The target is an AMP-dependent synthetase/ligase domain-containing protein from Bacillota.

Target sequence: MGIWERDEGIRTAVEAGLGELAAEVRAGRHPAELAGARLELLTVSPAARGWAGAGAVPCGTVLLPGTAGPLARALNARQAVSYGTSPRDTLTFSSLEGDRLCLAVQRELVTLGGAVVEQQELVLPFSTGASPLPFLAAAGTLLLLGVPPEELPARFRLPA

Starting minibinder sequence: QMRFDFRVLFRYARIAARSGRPFRIDAALRYYRRDHPDVDERHFKRFLREYGPSFFSHIFPFQQ

This is the structural model for those sequences.
């Protein structure tokens, strides 16, 4: 899978959450760095830039900001999963209590393994030092890679 | 201890942005109380001062 980010720590959080699970994770700052073989999953950070020419990055599933509609159309992925702050996003934040952040899956998504993650809420550890939207992108990436929702709180690690 | 409802806060943020208004903590509190009448003012303001720039500044300029 590929991560298109500008040093927001998404790759680090995903690799930490996978632990010993076998998944090849590549990261790049521009689509050209991820071009080549077809990606089963592409994760796009909220800070990713250079969307022109992004259609050259073939992928099956894309996880991207809800504000990135033109990019979703350009990628022509089989599944587009959005994250953000809108009721229309697949993934959003619903609440925060202390260091516990409630993430909402607002509609179904399909993992790379073909499992369905139903609409639900997940309680994840969160600290004041974490950037919210990259955190949401990392959580969504782990779900799409097949980390079961019930296991995600124990597997989710933020870089210090 | 207070649980803060982001869905209400994001809804207010979008209303303010559509109206060309800044995200003001006092106005956000009044809006938030429509859904959560018993919210404590001091805890609410502390929460927004601590987390507001992180969660809401991507929508529009944040004001305290």
């Amino acid at each position: 899978m590929g991560i298109w980010e500008r040093d927001e720590g998404i790759r680090t959080a995903v690799e930490a959450g996978l632990g010993e699970l076998a998944a090849e994770v590549r990261a790049g700052r521009h689509p050209a760095e991820l071009a080549g073989a077809r990606l089963e999953l592409l994760t796009v950070s909220p800070a990713a830039r250079g969307w022109a020419g992004a259609g050259a990055v073939p992928c099956g599933t894309v996880l991207l900001p809800g504000t990135a509609g033109p990019l979703a159309r350009a990628l022509n992925a089989r599944q587009a999963v959005s994250y953000g702050t809108s009721p229309r996003d697949t993934l959003t934040f619903s609440s925060l209590e202390g260091d516990r952040l409630c993430l909402a899956v607002q509609r179904e998504l399909v993992t790379l393994g073909g499992a369905v993650v139903e609409q639900q809420e997940l309680v994840l550890p969160f600290s004041t030092g974490a950037s919210p939207l990259p955190f949401l992108a990392a959580a969504g990436t782990l779900l799409l890679l097949g980390v079961p929702p019930e296991e995600l709180p124990a597997r989710f690690r933020l870089p210090a | 201890q207070m649980r803060f409802d982001f869905r209400v806060l994001f809804r207010y943020a979008r209303i303010a942005a559509r109206s060309g208004r800044p995200f003001r903590i006092d106005a956000a509190l009044r809006y938030y109380r429509r859904d959560h009448p018993d919210v404590d003012e001091r805890h609410f303001k502390r929460f927004l001062r601590e987390y507001g720039p992180s969660f809401f500044s991507h929508i529009f300029p944040f004001q305290q």

All structures and binding outcomes here are computed predictions, not measurements.

## Round 1: F6L

The F6L form of the binder is predicted to grip the target more tightly. In the binder's first helix, F6 lies against target F93, S94, S95, L96 and L101. Leucine keeps the first three contacts and the backbone hydrogen bond to S94. Fewer contacts do not explain a gain, though this smaller hydrophobic side chain may fit more easily. F6L becomes the current lead.

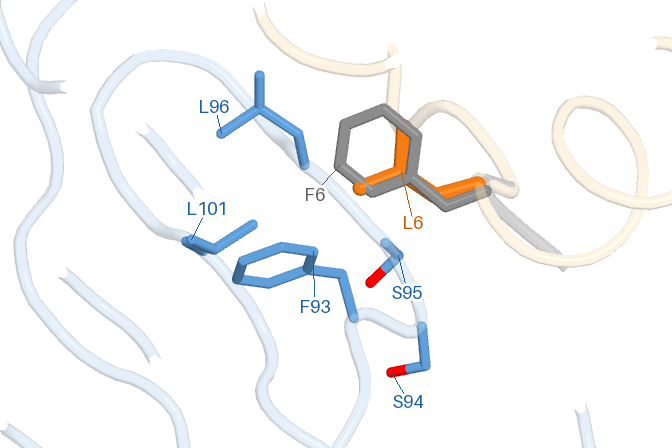
F6L beside target F93, S94, S95, L96 and L101, with the old side chain gray, the new one orange and target residues blue. These views use one predicted model apiece and draw its polar contacts as dashes; the text goes by what most predictions agree on, which may be fewer bonds.

## Round 2: F55Y

Benchmarked against the current lead, the F55Y variant ranks far lower for predicted binding. F55, in the binder's third helix, nestles among target F93, L96, L101, F126 and P132. With tyrosine, the binder cannot be placed reliably. Its added hydroxyl may be costly to bury in this hydrophobic patch. F55 stays.

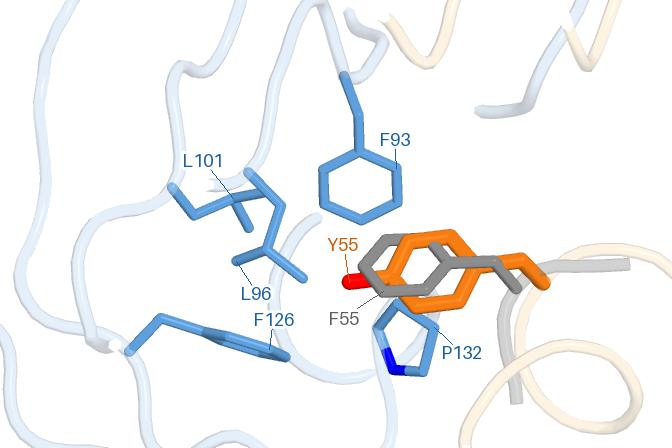
F55Y with target F93, L96, L101, F126 and P132.

## Round 3: H43A+H58N

Note that H43A+H58N is expected to weaken the complex. Both edits lie in the third helix, where position 43 makes no lasting target contact before or after. H58 rests against target L133, whereas asparagine only grazes P132.

Other contacts shift too: binder S54 trades target P132 for a hydrogen bond to the T128 backbone, and binder F55 loses target L101. Losing the L133 contact may matter, but this pair alone cannot assign blame. Neither edit is kept.

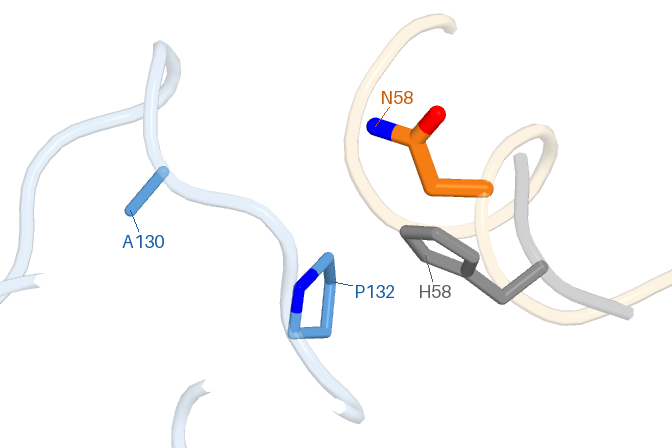
H58N near target A130 and P132, with the old binder laid onto the new pose.

## Round 4: Q1S

With Q1S, the binder's modelled grip tightens. Glutamine in the binder's opening loop lies against target E97, while serine only brushes E97 and G98. A small polar residue may sit more comfortably beside this acidic loop, although the contacts offer no clear explanation. Q1S joins F6L in the current lead.

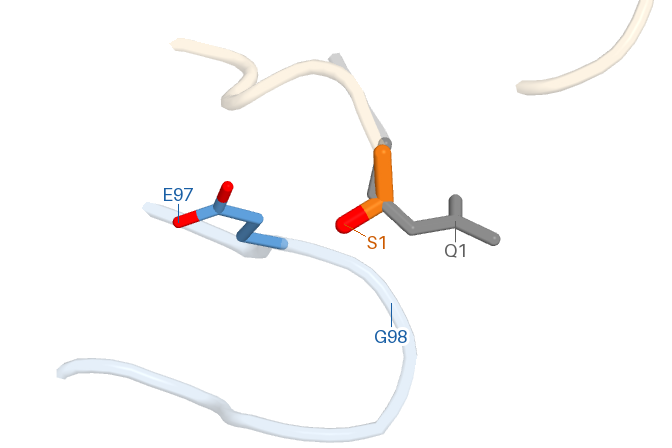
Q1S beside target E97 and G98.

## Round 5: R3L+F4L

Against the current lead, R3L+F4L ranks far lower for computed binding. In the opening loop, R3 touches target S95 and E97 and hydrogen-bonds to S95. Leucine retains only the packing against S95. Position 4 keeps its backbone hydrogen bond to target L96.

A hydrophobic side chain at position 3 may suit these polar neighbours poorly, but the edits' effects cannot be separated. Both are dropped.

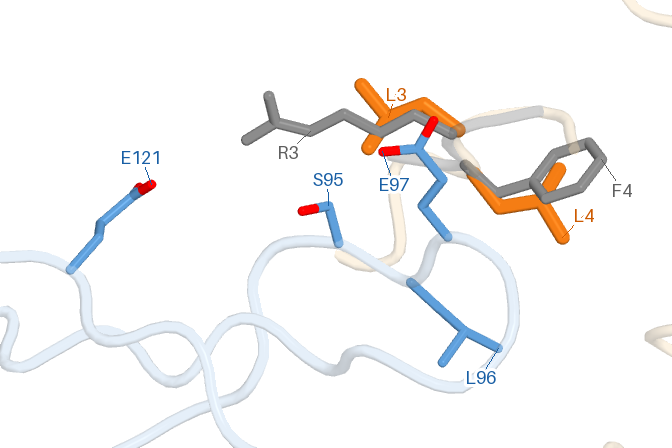
R3L+F4L with target S95, L96, E97 and E121.

## Round 6: S54A

S54A is expected to leave the strength of the complex about unchanged. Serine and alanine at this third-helix position both sit against target P132, which suggests that the contact needs no hydroxyl. The current lead keeps S54.

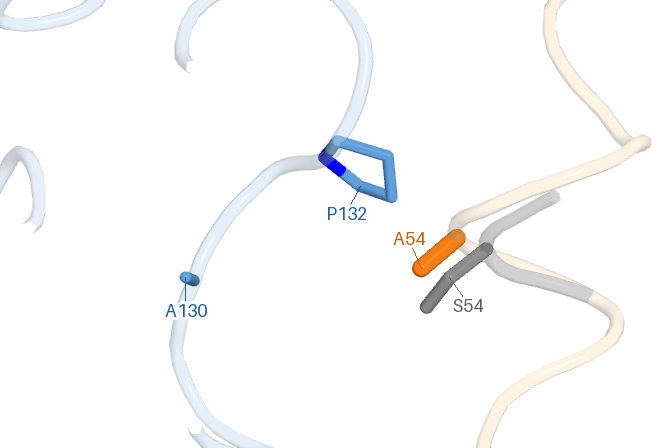
S54A beside target A130 and P132.

## Round 7: H43A

The H43A form is predicted to hold the target about as tightly as the current lead. Neither side chain at this third-helix site steadily touches the target, and the edit is not kept. Its neutrality points to H58N as the likelier cause of the loss in round 3.

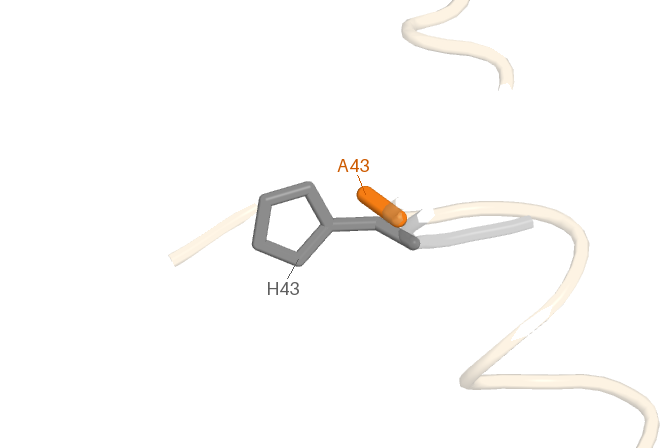
H43A, with no target residue close enough to draw.

## Round 8: S1R+F55Q

Compared with the current lead, S1R+F55Q ranks far lower for predicted binding. Arginine at the binder's tip still skims target E97 but no longer G98. Glutamine at 55 holds none of phenylalanine's hydrophobic contacts, and neighbouring S54 loses target P132.

A polar amide is a plausible mismatch for that patch, although a contribution from S1R cannot be excluded. Neither edit carries forward.

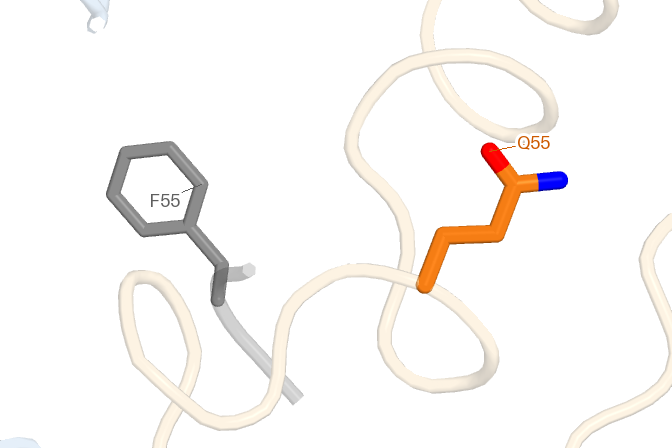
F55Q, with the old binder laid onto the new pose and no target residue near enough to draw.

## Round 9: F55M

Note that F55M is expected to weaken the complex. Methionine keeps target P132 but gives up F93, L96, L101 and F126, and binder S54 again loses P132. Hydrophobicity alone seems insufficient here: a slender, flexible chain probably cannot fill the space as a broad aromatic ring does. F55 remains.

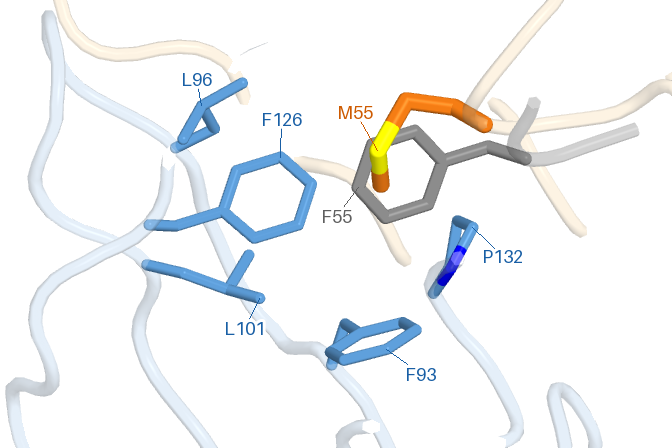
F55M with target F93, L96, L101, F126 and P132.

## Round 10: F10T

The F10T binder has a looser predicted grip. From the first helix, F10 spans target T85 and F93, whereas the shorter threonine reaches only T85. Binder R14 gains a hydrogen bond to T85 and a contact with target S86, apparently too little to replace the packing between aromatic rings. F10 is retained.

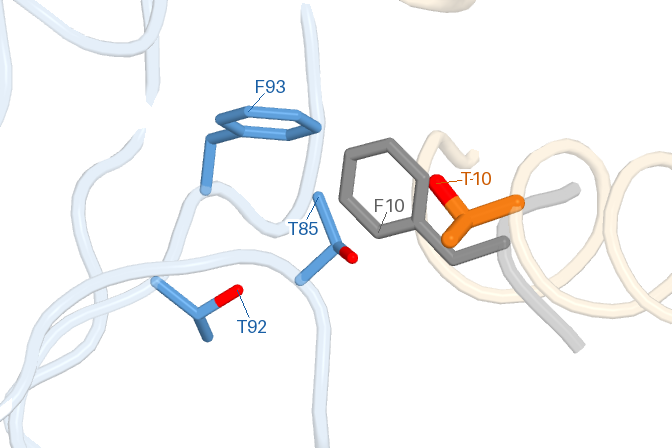
F10T near target T85, T92 and F93.

## Round 11: I15E+F60A

Benchmarked against the current lead, I15E+F60A ranks higher for computed binding. Position 15 is in the first helix and position 60 in the closing loop. Neither has a stable target contact before or after, so contacts do not explain the gain.

Both edits remove hydrophobic bulk, which might affect the binder's own conformation, but neither can be credited alone. Both join F6L and Q1S in the current lead.

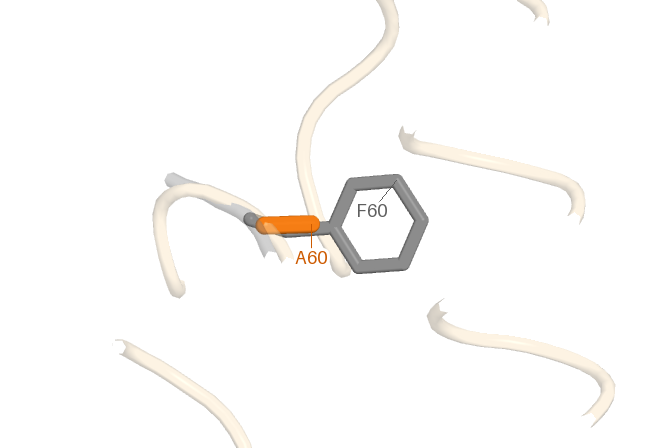
F60A, with no target residue close enough to show.

## Round 12: R3K+F4V

R3K+F4V is expected to leave the complex about as strong. Lysine preserves the opening loop's positive charge and its contacts with target S95 and E97. Valine keeps the hydrogen bond to target L96, which uses backbone atoms rather than the side chain. Binder L6 loses target F93 without an evident net cost. The current lead stands.

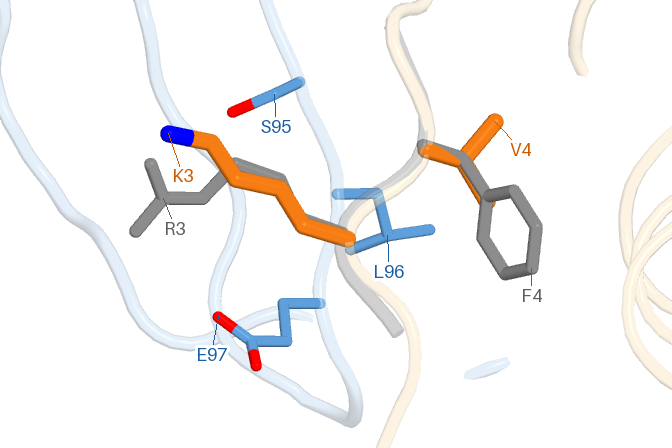
R3K+F4V beside target S95, L96 and E97.

## Round 13: E50R

The E50R form is modelled to grip about as tightly. In the third helix, E50 leans on target T128, which arginine only grazes. A hydrogen bond that binder S1 makes to target E97 in the current lead also disappears. Tolerance of a charge reversal suggests that position 50 supplies no important electrostatic pairing. E50 stays.

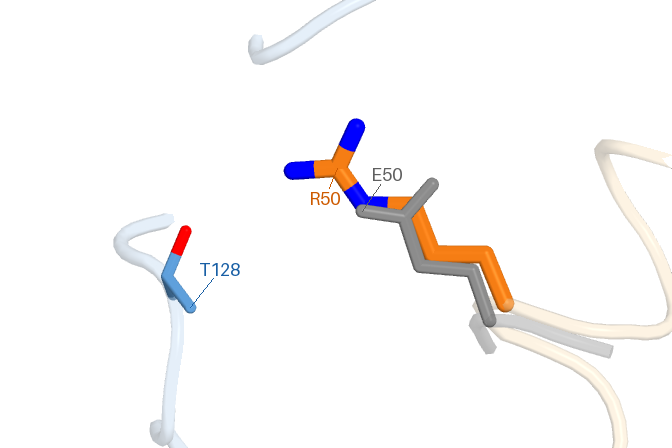
E50R next to target T128.

## Round 14: H43A

Set against the current lead, which now includes I15E+F60A, H43A ranks about equally for predicted binding. As in round 7, neither histidine nor alanine engages the target consistently, so this side chain appears dispensable for the interface. The edit is not adopted.

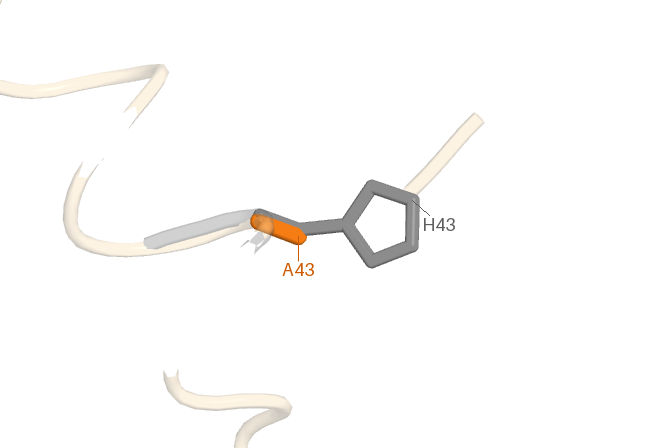
H43A, with no target residue within drawing range.

## Round 15: Y51L+F55D

Y51L+F55D is expected to weaken the complex greatly. In the third helix, Y51 covers target L96, F126 and T128, while F55 meets F93, L101, F126 and P132. The variant has no dependable bound arrangement, so its contacts cannot be read.

Burying aspartate's charge among hydrophobic residues is probably costly, though the loss of the Y51 ring may contribute. Both edits are discarded.

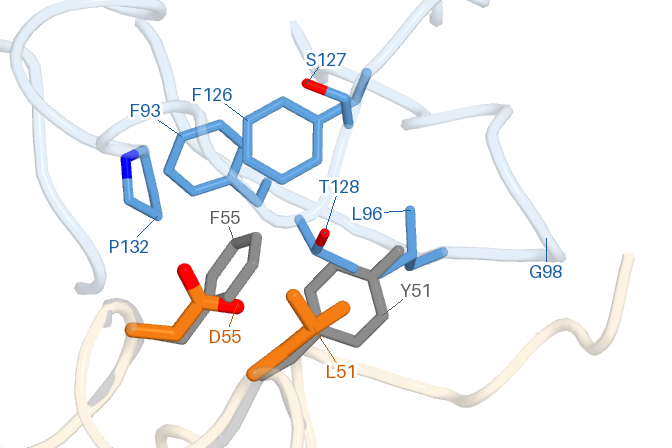
Y51L+F55D laid onto the earlier design's pose, with target residues including F93, L96, F126, T128 and P132.

## Round 16: F4V+R7K

With F4V+R7K, the predicted grip is about the same. Valine again preserves the backbone bond to target L96. In the first helix, lysine keeps R7's contact with target S94 but loses its salt bridge to E121, and binder F55 loses target L101. That salt bridge seems inessential here, perhaps because water competes for the charged groups. Neither edit is kept.

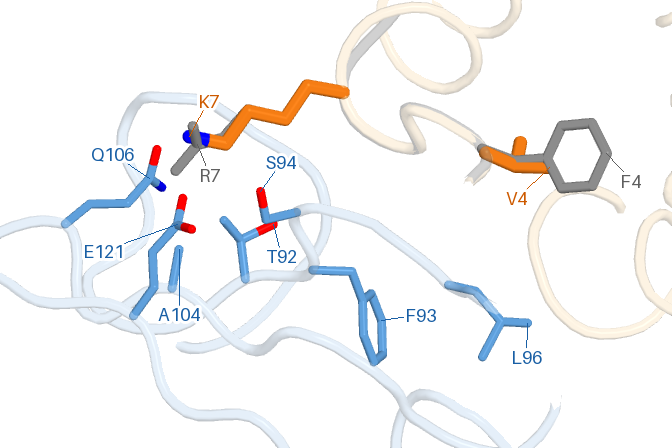
F4V+R7K with target residues including S94, L96 and E121.

## Round 17: R3T+Y51I

R3T+Y51I ranks roughly level with the current lead for computed binding. Threonine replaces R3's packing against target S95 and E97 with a hydrogen bond to E97. Isoleucine at 51 keeps target L96 and T128 but loses F126. Each may preserve enough of the original role, or their effects may offset one another. The current lead is unchanged.

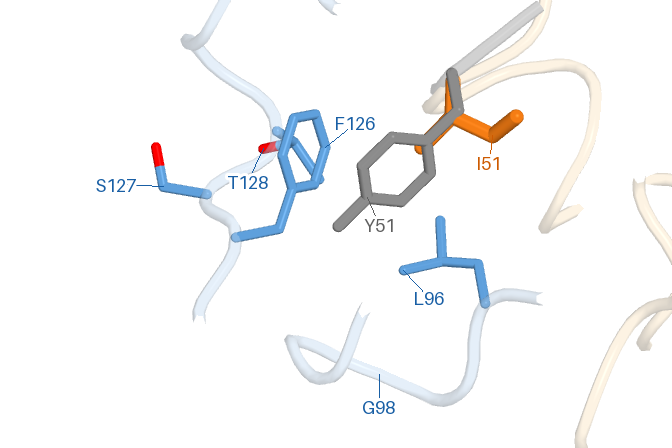
Y51I with target L96, G98, F126, S127 and T128.

## Round 18: R3P+F55Y

Note that R3P+F55Y is expected to weaken the complex severely. No trustworthy placement emerges to show what becomes of R3's contacts with target S95 and E97, or of F55's hydrophobic packing. Proline could constrain the opening loop, but F55Y alone gives a large loss in round 2, so the pair says little about R3P. Neither is kept.

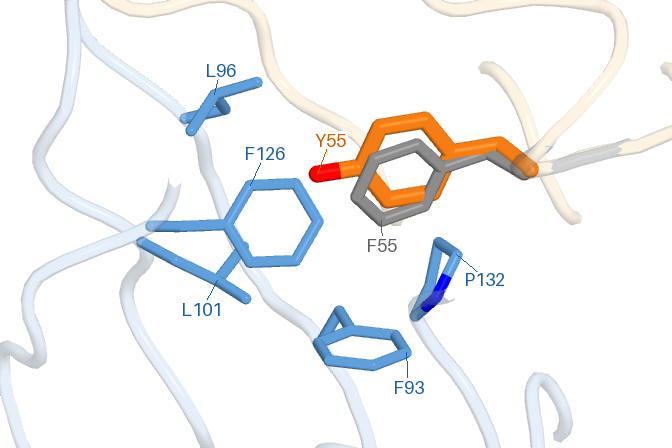
F55Y laid onto the earlier design's pose, with target F93, L96, L101, F126 and P132.

## What this target wants

The best design carries Q1S+F6L+I15E+F60A. It ranks far above the start for predicted binding, and its interface is modelled with confidence.

Final sequence: SMRFDLRVLFRYAREAARSGRPFRIDAALRYYRRDHPDVDERHFKRFLREYGPSFFSHIAPFQQ

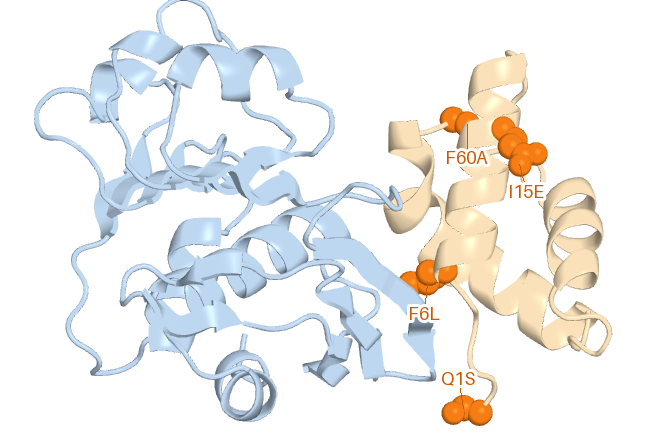
The final complex, with the target pale blue, the binder pale orange and side chains that differ from the start as orange spheres.

Above all, the predictions favor phenylalanine at binder position 55, against target F93, L101, F126 and P132. Methionine falls short, and every variant carrying tyrosine, glutamine or aspartate there fares far worse. Around it, binder F47 and Y51 cover target L96, and H58 appears worth keeping against target L133. In the first helix, the predictions prefer leucine to phenylalanine at 6, and phenylalanine to threonine at 10.

Backbone hydrogen bonds from binder positions 4 and 6 secure the target strand at L96 and S94. Nearby, the predictions favor serine over glutamine at 1 and accept variants with arginine, lysine or threonine at 3 and valine at 4, but argue against leucines at 3 and 4 together.

Binder positions 7, 43, 50 and 54 tolerate the substitutions tried, while glutamate at 15 and alanine at 60 are favored as a pair despite lacking steady target contacts. Overall, the predictions favor a binder that preserves the backbone pairing, fits the hydrophobic patch closely and keeps polar or charged groups out of position 55.